Edits to a minibinder against a Pontibacter TonB-dependent receptor-like protein

The target was a TonB-dependent receptor-like protein from Pontibacter.

Target sequence: MKRLIFSLILAGCSLQAFAQQELIHPKEQQKQGMVPLPQPYIQINGQQIAQPSLALIKADNIESIDVLKDENATGKFGDKAKGGAILIKAKYTAEFSTMQDIYTLYRIPAAQQTLKVVINNKLVKDTNLILANLEQIEKVEVKKQDITAPVRWSLNDEEEFLHIIPKPQTKQ

Starting binder sequence: QEIIRAKYIRFNFQDGLLELIDKLKSLVKDPGSTYEFYAEDESDGSRYLITATKDKDGNLRLKIEPIDPQ

Structure prediction before any mutation:
């Protein structure tokens, strides 16, 4: 169950563990009507990027981040920022690669450059907005969509996607 | 007016910076105060000092600085 959440909170700490909620209402409409939350408008150094690209950005390259609330964001960037805005300033020494750079480095054949791109299991709507730190990329490969996944990107089970796979977690 | 708080935060870089940002939004509540977080990226163990402030309009500003390894 979920839980979910619910949310009630008045009690002290002991109740924070879980009072509640109660909200054991099933959420059946989620299986068909996935209503995605509005995506934030995201920039690095003034250049818009696709949200899935954040998985390919090394934290060490970030100097600062400004996060604007919805109405402040739409006041500056219009309706595309109805989910908020995230303005990233990168360090002067940071180097970013575009999708074209990735095609070149990984020697992706031209026929595969028309495939939809998936980063960290998230479909990219506009591949022109992909930016990456190459060192965050483990591999790039073509795969058919995983028909066992809870969300499908295509009704065509045989459709291929170009996957950019981030490096796995490694602890020292 | 300035409140400096030190907290230790681990974040998972696979989910990207959006998860970190959401976590910090919930922790940084008072406008005009400065908060400090020590953060570790679980993907490679890198450590950071994150300085966070919230302005009167509710906008969040984060400054991220690496901490030298031991």
């Amino acid at each position: 169950m979920k839980r979910l959440i619910f949310s009630l909170i008045l009690a002290g700490c002991s109740l924070q563990a879980f009072a509640q909620q109660e909200l054991i209402h099933p959420k059946e409409q989620q299986k068909q009507g996935m209503v995605p939350l509005p995506q934030p408008y995201i920039q690095i150094n003034g250049q818009q990027i696709a949200q899935p690209s954040l998985a390919l950005i090394k934290a060490d390259n970030i100097e600062s981040i400004d996060v604007l609330k919805d109405e402040n964001a739409t006041g500056k960037f219009g309706d595309k920022a109805k989910g908020g805005a995230i303005l990233i300033k990168a360090k002067y020494t940071a180097e970013f690669s575009t999708m074209q750079d990735i095609y070149t480095l990984y020697r992706i054949p031209a026929a595969q450059q028309t495939l939809k791109v998936v980063i960290n299991n998230k479909l990219v709507k506009d591949t022109n907005l992909i930016l990456a730190n190459l060192e965050q990329i483990e591999k790039v490969e073509v795969k058919k969509q995983d028909i066992t996944a809870p969300v499908r990107w295509s009704l065509n089970d045989e459709e291929e996607f170009l996957h950019i796979i981030p490096k796995p977690q490694t602890k020292q | 007016q300035e409140i400096i708080r030190a907290k230790y935060i681990r974040f998972n870089f696979q989910d990207g910076l959006l998860e970190l940002i959401d976590k910090l939004k919930s922790l940084v509540k008072d406008p005009g105060s400065t908060y400090e977080f020590y953060a570790e990226d679980e993907s490679d163990g890198s450590r950071y000092l994150i300085t966070a402030t919230k302005d009167k309009d509710g906008n969040l500003r984060l400054k991220i600085e690496p901490i030298d390894p031991q």

Nothing was measured at the bench; all structures and effects on binding were computed predictions.

Round 1. Changing the binder's phenylalanine 11 to methionine, asparagine 12 to histidine and asparagine 59 to serine gave a predicted looser binder than the starting design. Met11 lost the ring's contact with target Ala59, His12 lost a hydrogen bond to target Gln169, and the shorter Ser59 lost one to the backbone of target Lys69. The binder also shifted, so no single loss could be blamed. The starting design remained the current lead.

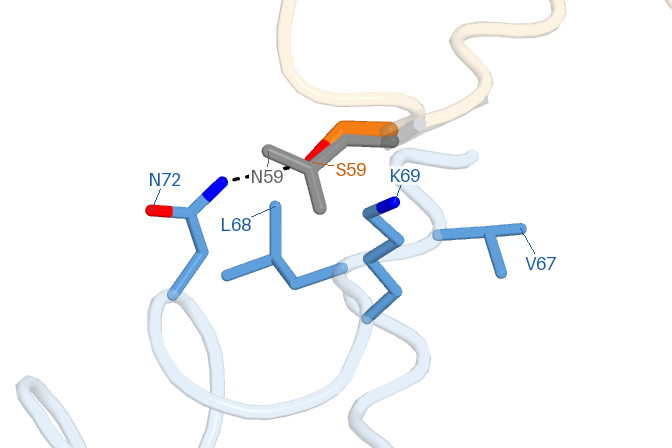
Asparagine 59 to serine near target Leu68, Lys69 and Asn72, with the old binder laid onto the new pose, the old side chain gray, the new one orange and target residues blue. These views use one predicted model apiece and draw its polar contacts as dashes; some don't hold up in repeat predictions, and the text doesn't count them.

Round 2. With arginine 10 to lysine, glutamine 14 to histidine and isoleucine 21 to valine, the modelled interface was worse than the current lead's. In the binder's helix, Ile21 had rested against target Ile65, Val67 and Ile86, whereas Val21 reached only Val67, possibly leaving this hydrophobic patch underfilled. His14 exchanged a backbone hydrogen bond to target Asn120 for contacts with target Ala55 and Gln136. Position 10 had no stable partner either way.

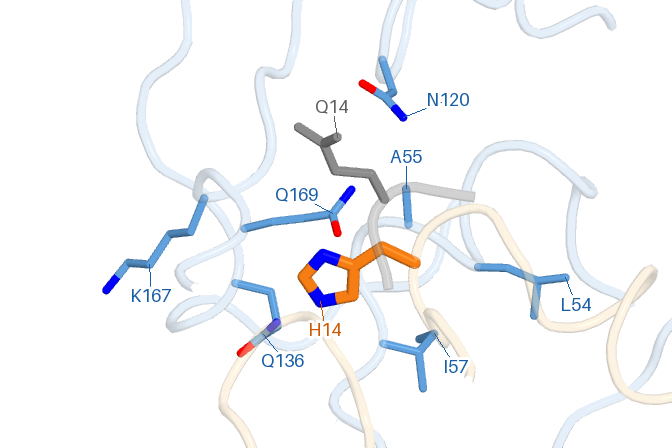
Glutamine 14 to histidine, with target Ala55, Asn120 and Gln136.

Round 3. For leucine 18 to isoleucine, binding was expected to hold. This helix position kept its contacts with target Gln51 and Leu54 and added target Pro40, suggesting that either hydrophobic shape fitted. The edit was not kept.

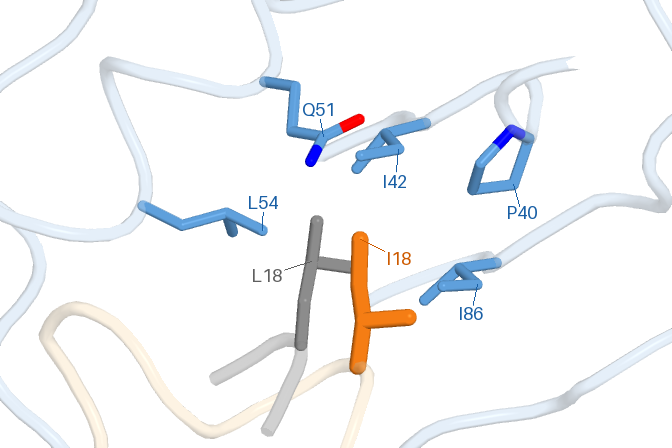
Leucine 18 to isoleucine, with target Pro40, Gln51 and Leu54.

Round 4. The predicted effect on affinity of aspartate 22 to phenylalanine, lysine 29 to glutamate and proline 31 to glutamate was detrimental. None of the original residues had a lasting target contact. Afterwards, Phe22 in the helix only grazed target Pro26, and neither loop glutamate found a partner. Binder Leu17 lost target Ile62, but that had also happened without penalty in round 3, so the contacts did not explain the decline.

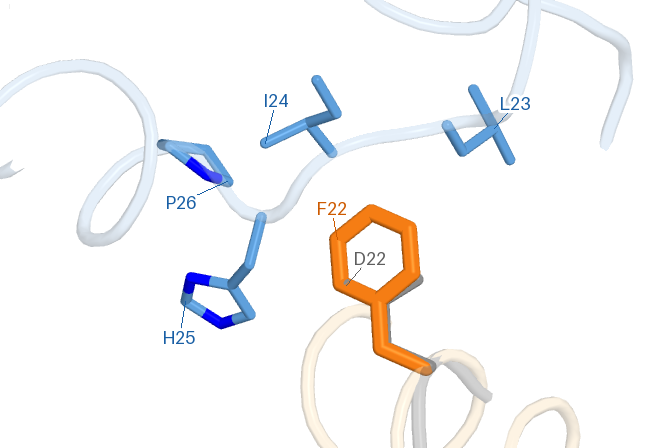
Aspartate 22 to phenylalanine, with target Ile24, His25 and Pro26.

Round 5. Asparagine 59 to aspartate probably made no real difference to computed affinity. Similar in shape, both side chains at this strand position lay against target Leu68 and Asn72 and hydrogen-bonded to Asn72 and the backbone of target Lys69. The binder moved, but the added charge brought no evident advantage, and the current lead stood.

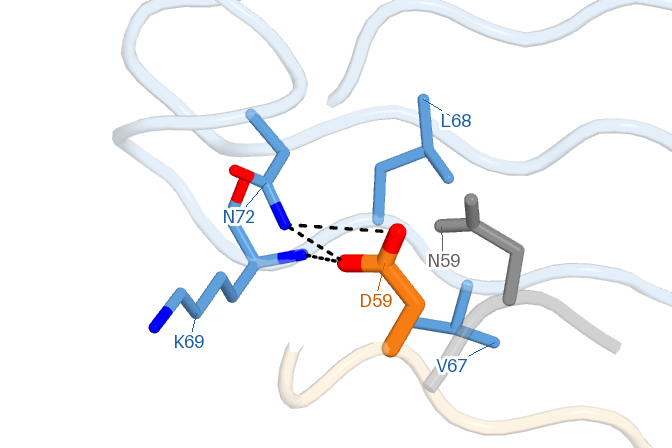
Asparagine 59 to aspartate, with target Leu68, Lys69 and Asn72.

Round 6. Lysine 25 to aspartate was predicted to strengthen binding. Lys25, on the binder's helix, had only brushed target Val67, whereas Asp25 formed a salt bridge with target Lys69. Reversing the charge beside a positive target residue was the likely source of the gain, which came even though binder Lys54 now lay near that same lysine. Elsewhere, the hydrogen bond to target Asn120 passed from binder Gln14 to Asp15, as it had in several earlier rounds without benefit. This design became the current lead.

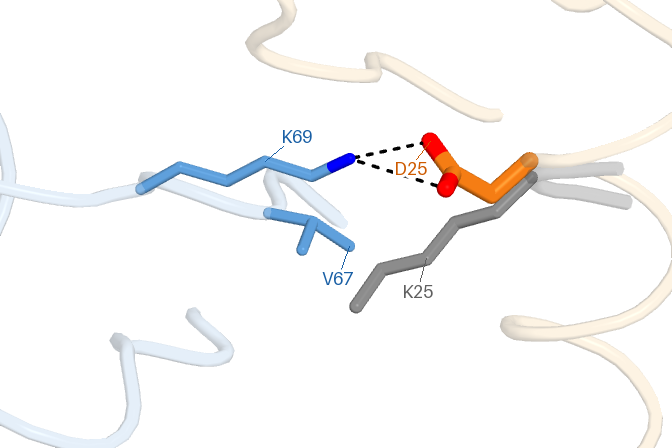
Lysine 25 to aspartate, with target Val67 and Lys69.

Round 7. Arginine 61 to histidine left the binder, as modelled, neither tighter nor looser than the current lead. The salt bridge from this strand position to target Asp66 became a hydrogen bond, suggesting that a polar partner could suffice there without a full positive charge. Arginine was retained.

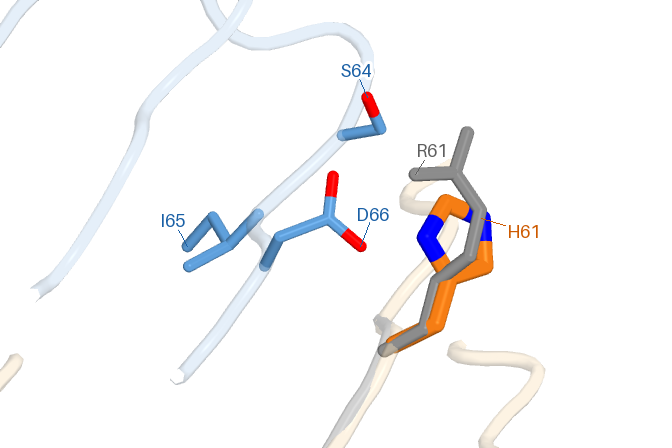
Arginine 61 to histidine, with target Ser64, Ile65 and Asp66.

Round 8. With glutamate 42 to leucine, the predicted interface was about as good as the current lead's. Glu42, in a binder loop, had skimmed target Gln169 and Thr170, while Leu42 made a main-chain hydrogen bond with the Thr170 backbone. Such a bond did not directly involve the leucine side chain, and the edit was not adopted in this round.

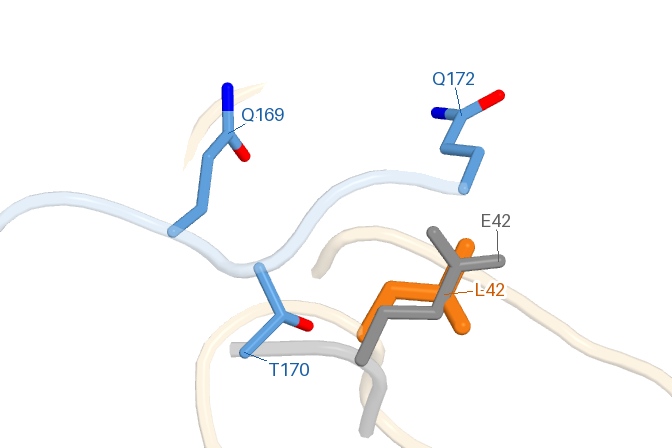
Glutamate 42 to leucine, with target Gln169, Thr170 and Gln172.

Round 9. For glutamate 2 to lysine, the expectation was that binding would stay level. Neither residue, on the binder's first strand, engaged the target steadily, so this charge reversal apparently had no partner to act on. The current lead was unchanged.

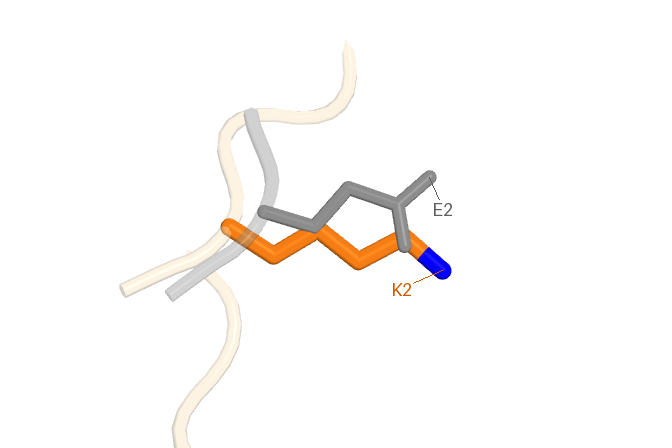
Glutamate 2 to lysine, with no target residue near enough to be drawn.

Round 10. No effect on affinity was expected from serine 26 to arginine. Although next to Asp25 in the binder's helix, this position formed no persistent target contact, even with the long arginine side chain. Serine stayed.

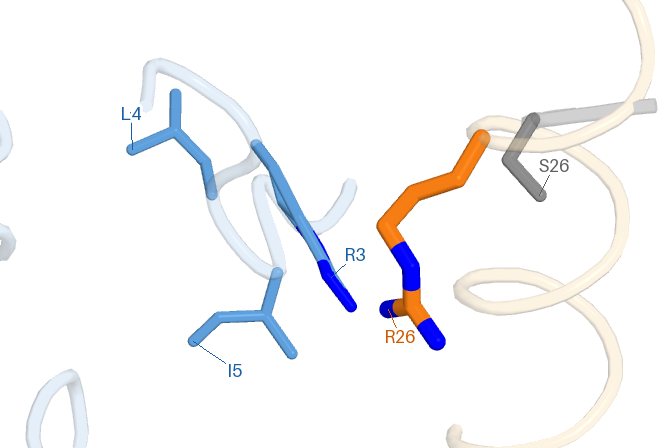
Serine 26 to arginine, with target Arg3, Leu4 and Ile5.

Round 11. Alanine 6 to methionine, glutamate 42 to leucine and proline 66 to arginine together gave a probable gain in predicted affinity. Pro66 had only just reached target Asp60 and Lys91. Arg66 lay against Asp60 and formed a salt bridge with it, although it also approached the positive target Lys58. Leu42 again bonded through its backbone to target Thr170, and Met6 had no stable contact. The binder shifted, and its Tyr48 regained packing against target Asp60. Since Leu42 alone had been neutral, the salt bridge was a plausible explanation, but Arg66 was not tested separately. All three edits were carried forward in the current lead.

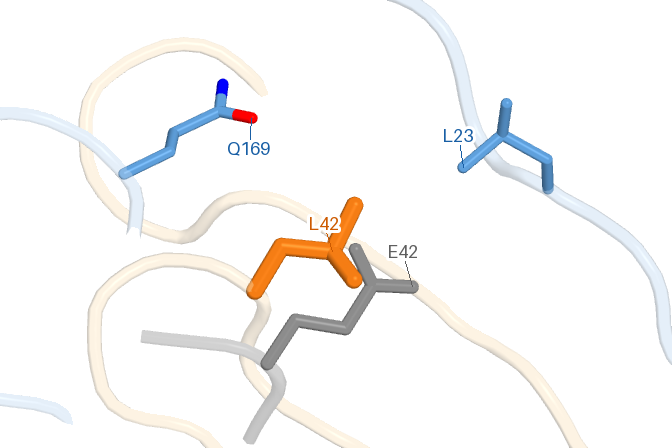
Glutamate 42 to leucine, with target Leu23 and Gln169.

Round 12. Aspartate 15 to glycine was predicted to leave binding unchanged. This binder loop residue gave up its packing against target Pro26 and made only glancing contacts with target Leu54, Ala55, Asn120 and Lys122. The side chain therefore seemed to contribute little, and the edit was set aside.

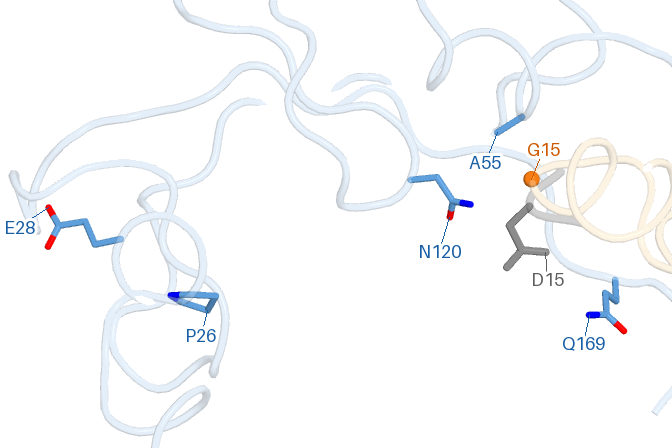
Aspartate 15 to glycine, with target Pro26, Ala55 and Asn120.

Round 13. Serine 26 to arginine, arginine 61 to histidine and isoleucine 64 to leucine yielded a binder predicted to be about as tight as the current lead. Despite a shift in pose, Leu64 preserved the packing against target Ile62 and Ile65 and the backbone pairing with target Glu63, consistent with a conservative hydrophobic exchange. His61 again hydrogen-bonded to target Asp66, and Arg26 stayed unengaged. None was kept.

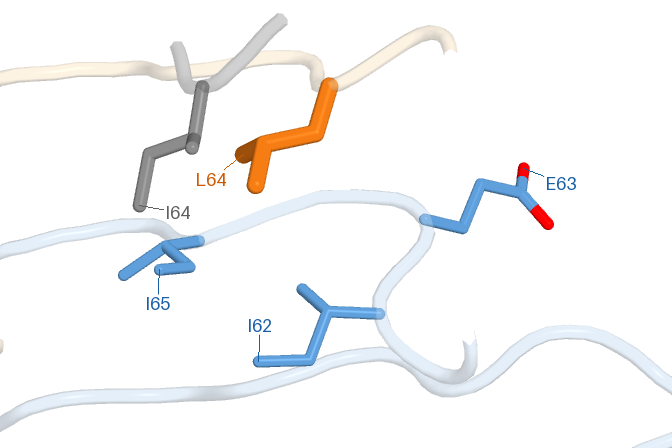
Isoleucine 64 to leucine, with target Ile62, Glu63 and Ile65.

Round 14. With glutamine 14 to threonine, the computed interface roughly equalled the current lead's. Gln14 had reached from its loop to target Ala55 and Pro166 and hydrogen-bonded to the backbone of target Lys167. In a shifted pose, the shorter threonine kept only Ala55, implying that the other contacts were dispensable. Glutamine remained.

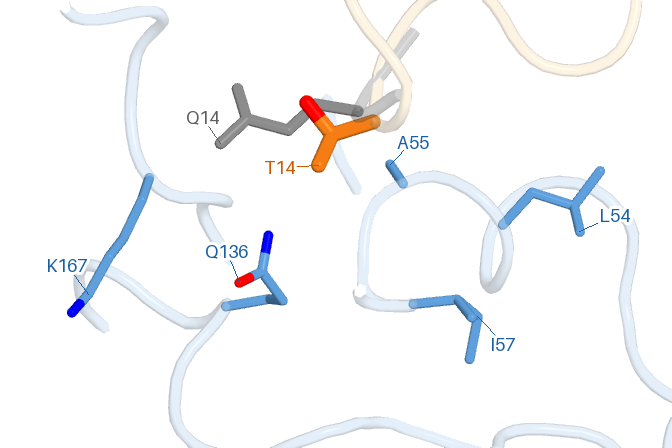
Glutamine 14 to threonine near target Ala55 and Lys167, with the old binder laid onto the new pose.

Round 15. For serine 26 to arginine, now made alone on the round 11 design, binding was expected to hold steady. The binder settled differently, but neither side chain found a lasting target partner, and the current lead stayed in place.

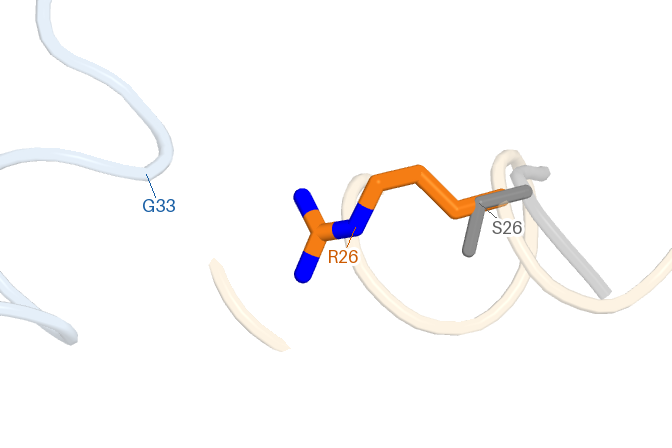
Serine 26 to arginine, with target Gly33.

Round 16. The modelled effect on affinity of tyrosine 8 to valine, leucine 20 to tyrosine and asparagine 59 to tyrosine was unfavorable. Val8 lost its strand's backbone hydrogen bond with target Glu22, and Tyr20 lost a faint contact with target Ile24. Tyr59 kept target Leu68 but traded target Asn72 and the Lys69 backbone for packing and a hydrogen bond with target Asp66. The bulky ring may have been ill suited to this polar site, but the other edits and a change in pose left the cause uncertain. The edits were dropped.

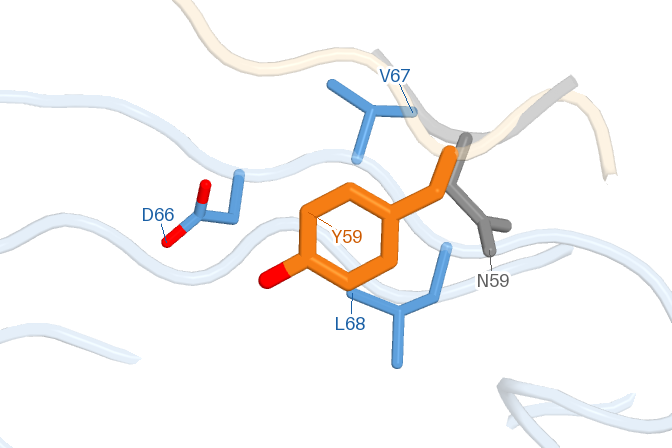
Asparagine 59 to tyrosine near target Asp66, Val67 and Leu68, with the old binder laid onto the new pose.

Round 17. Glutamine 14 to lysine, leucine 18 to alanine and tyrosine 48 to alanine brought a large loss in predicted affinity. Binder Leu18 had nestled against target Pro40, Gln51 and Leu54. Binder Tyr48, on a strand, had covered target Ala59 and Asp60 and hydrogen-bonded to the Asp60 backbone. Neither alanine held a contact, Lys14 merely grazed target Gln136, and the binder moved. Removing two large interface side chains probably left these surfaces uncovered, though the edits' separate costs were unknown. The current lead was retained.

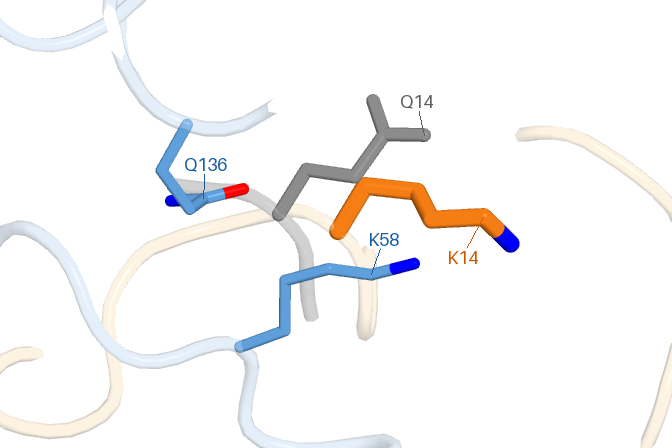
Glutamine 14 to lysine near target Lys58 and Gln136, with the old binder laid onto the new pose.

Round 18. Glutamine 14 to threonine, serine 26 to arginine and aspartate 41 to asparagine were predicted to leave binding much as it was. The pose shifted, and Thr14 this time touched target Pro166 and hydrogen-bonded to target Gln169, suggesting that the loop had several comparable arrangements. Arg26 remained without a partner, and position 41 only brushed target Ala59 before and after. The edits were not adopted.

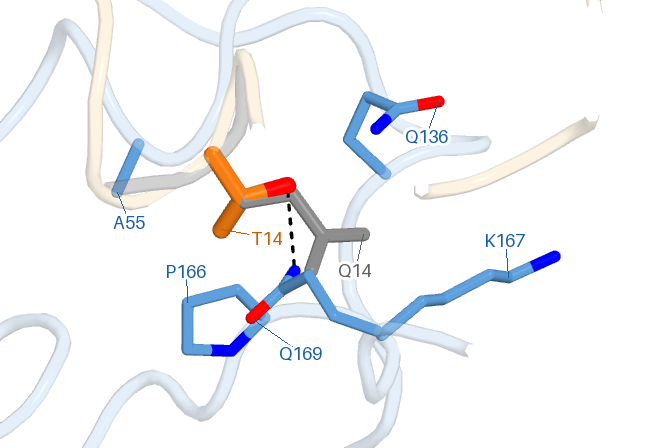
Glutamine 14 to threonine near target Pro166, Lys167 and Gln169, with the old binder laid onto the new pose.

The best design overall came from round 11 and carried alanine 6 to methionine, lysine 25 to aspartate, glutamate 42 to leucine and proline 66 to arginine. It was predicted to bind better than the starting design, and its interface was modelled with confidence.

Final binder sequence: QEIIRMKYIRFNFQDGLLELIDKLDSLVKDPGSTYEFYAEDLSDGSRYLITATKDKDGNLRLKIERIDPQ

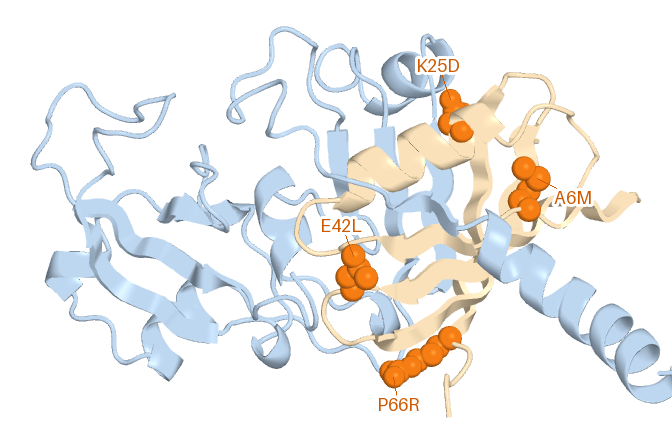
The whole final complex, with the target pale blue, the binder pale orange and the side chains that differ from the start as orange spheres.

The predictions favored a binder that paired backbones with the target and covered its hydrophobic surfaces. Binder Leu60, Leu62 and Ile64 paired with target Val67, Ile65 and Glu63, while binder Tyr8 and Arg10 paired with the target strand bearing Glu22 and Ile24. Substantial hydrophobic side chains appeared preferable at binder positions 18 (leucine or isoleucine), 21 (isoleucine) and 48 (tyrosine), although smaller replacements were tried only alongside other edits. Position 64 accepted isoleucine or leucine, position 59 a compact hydrogen-bonding asparagine or aspartate, and position 61 arginine or histidine opposite target Asp66.

Around this core, the predictions favored complementary charges: aspartate at binder position 25 facing target Lys69 and, less certainly, arginine at 66 facing target Asp60. The edits tried at binder positions 2, 15 and 26 offered nothing. The changes to avoid were combinations that stripped contacts from binder positions 8, 11, 12 and 59 or shrank the packing side chains, above all the one that cut both Leu18 and Tyr48 to alanine.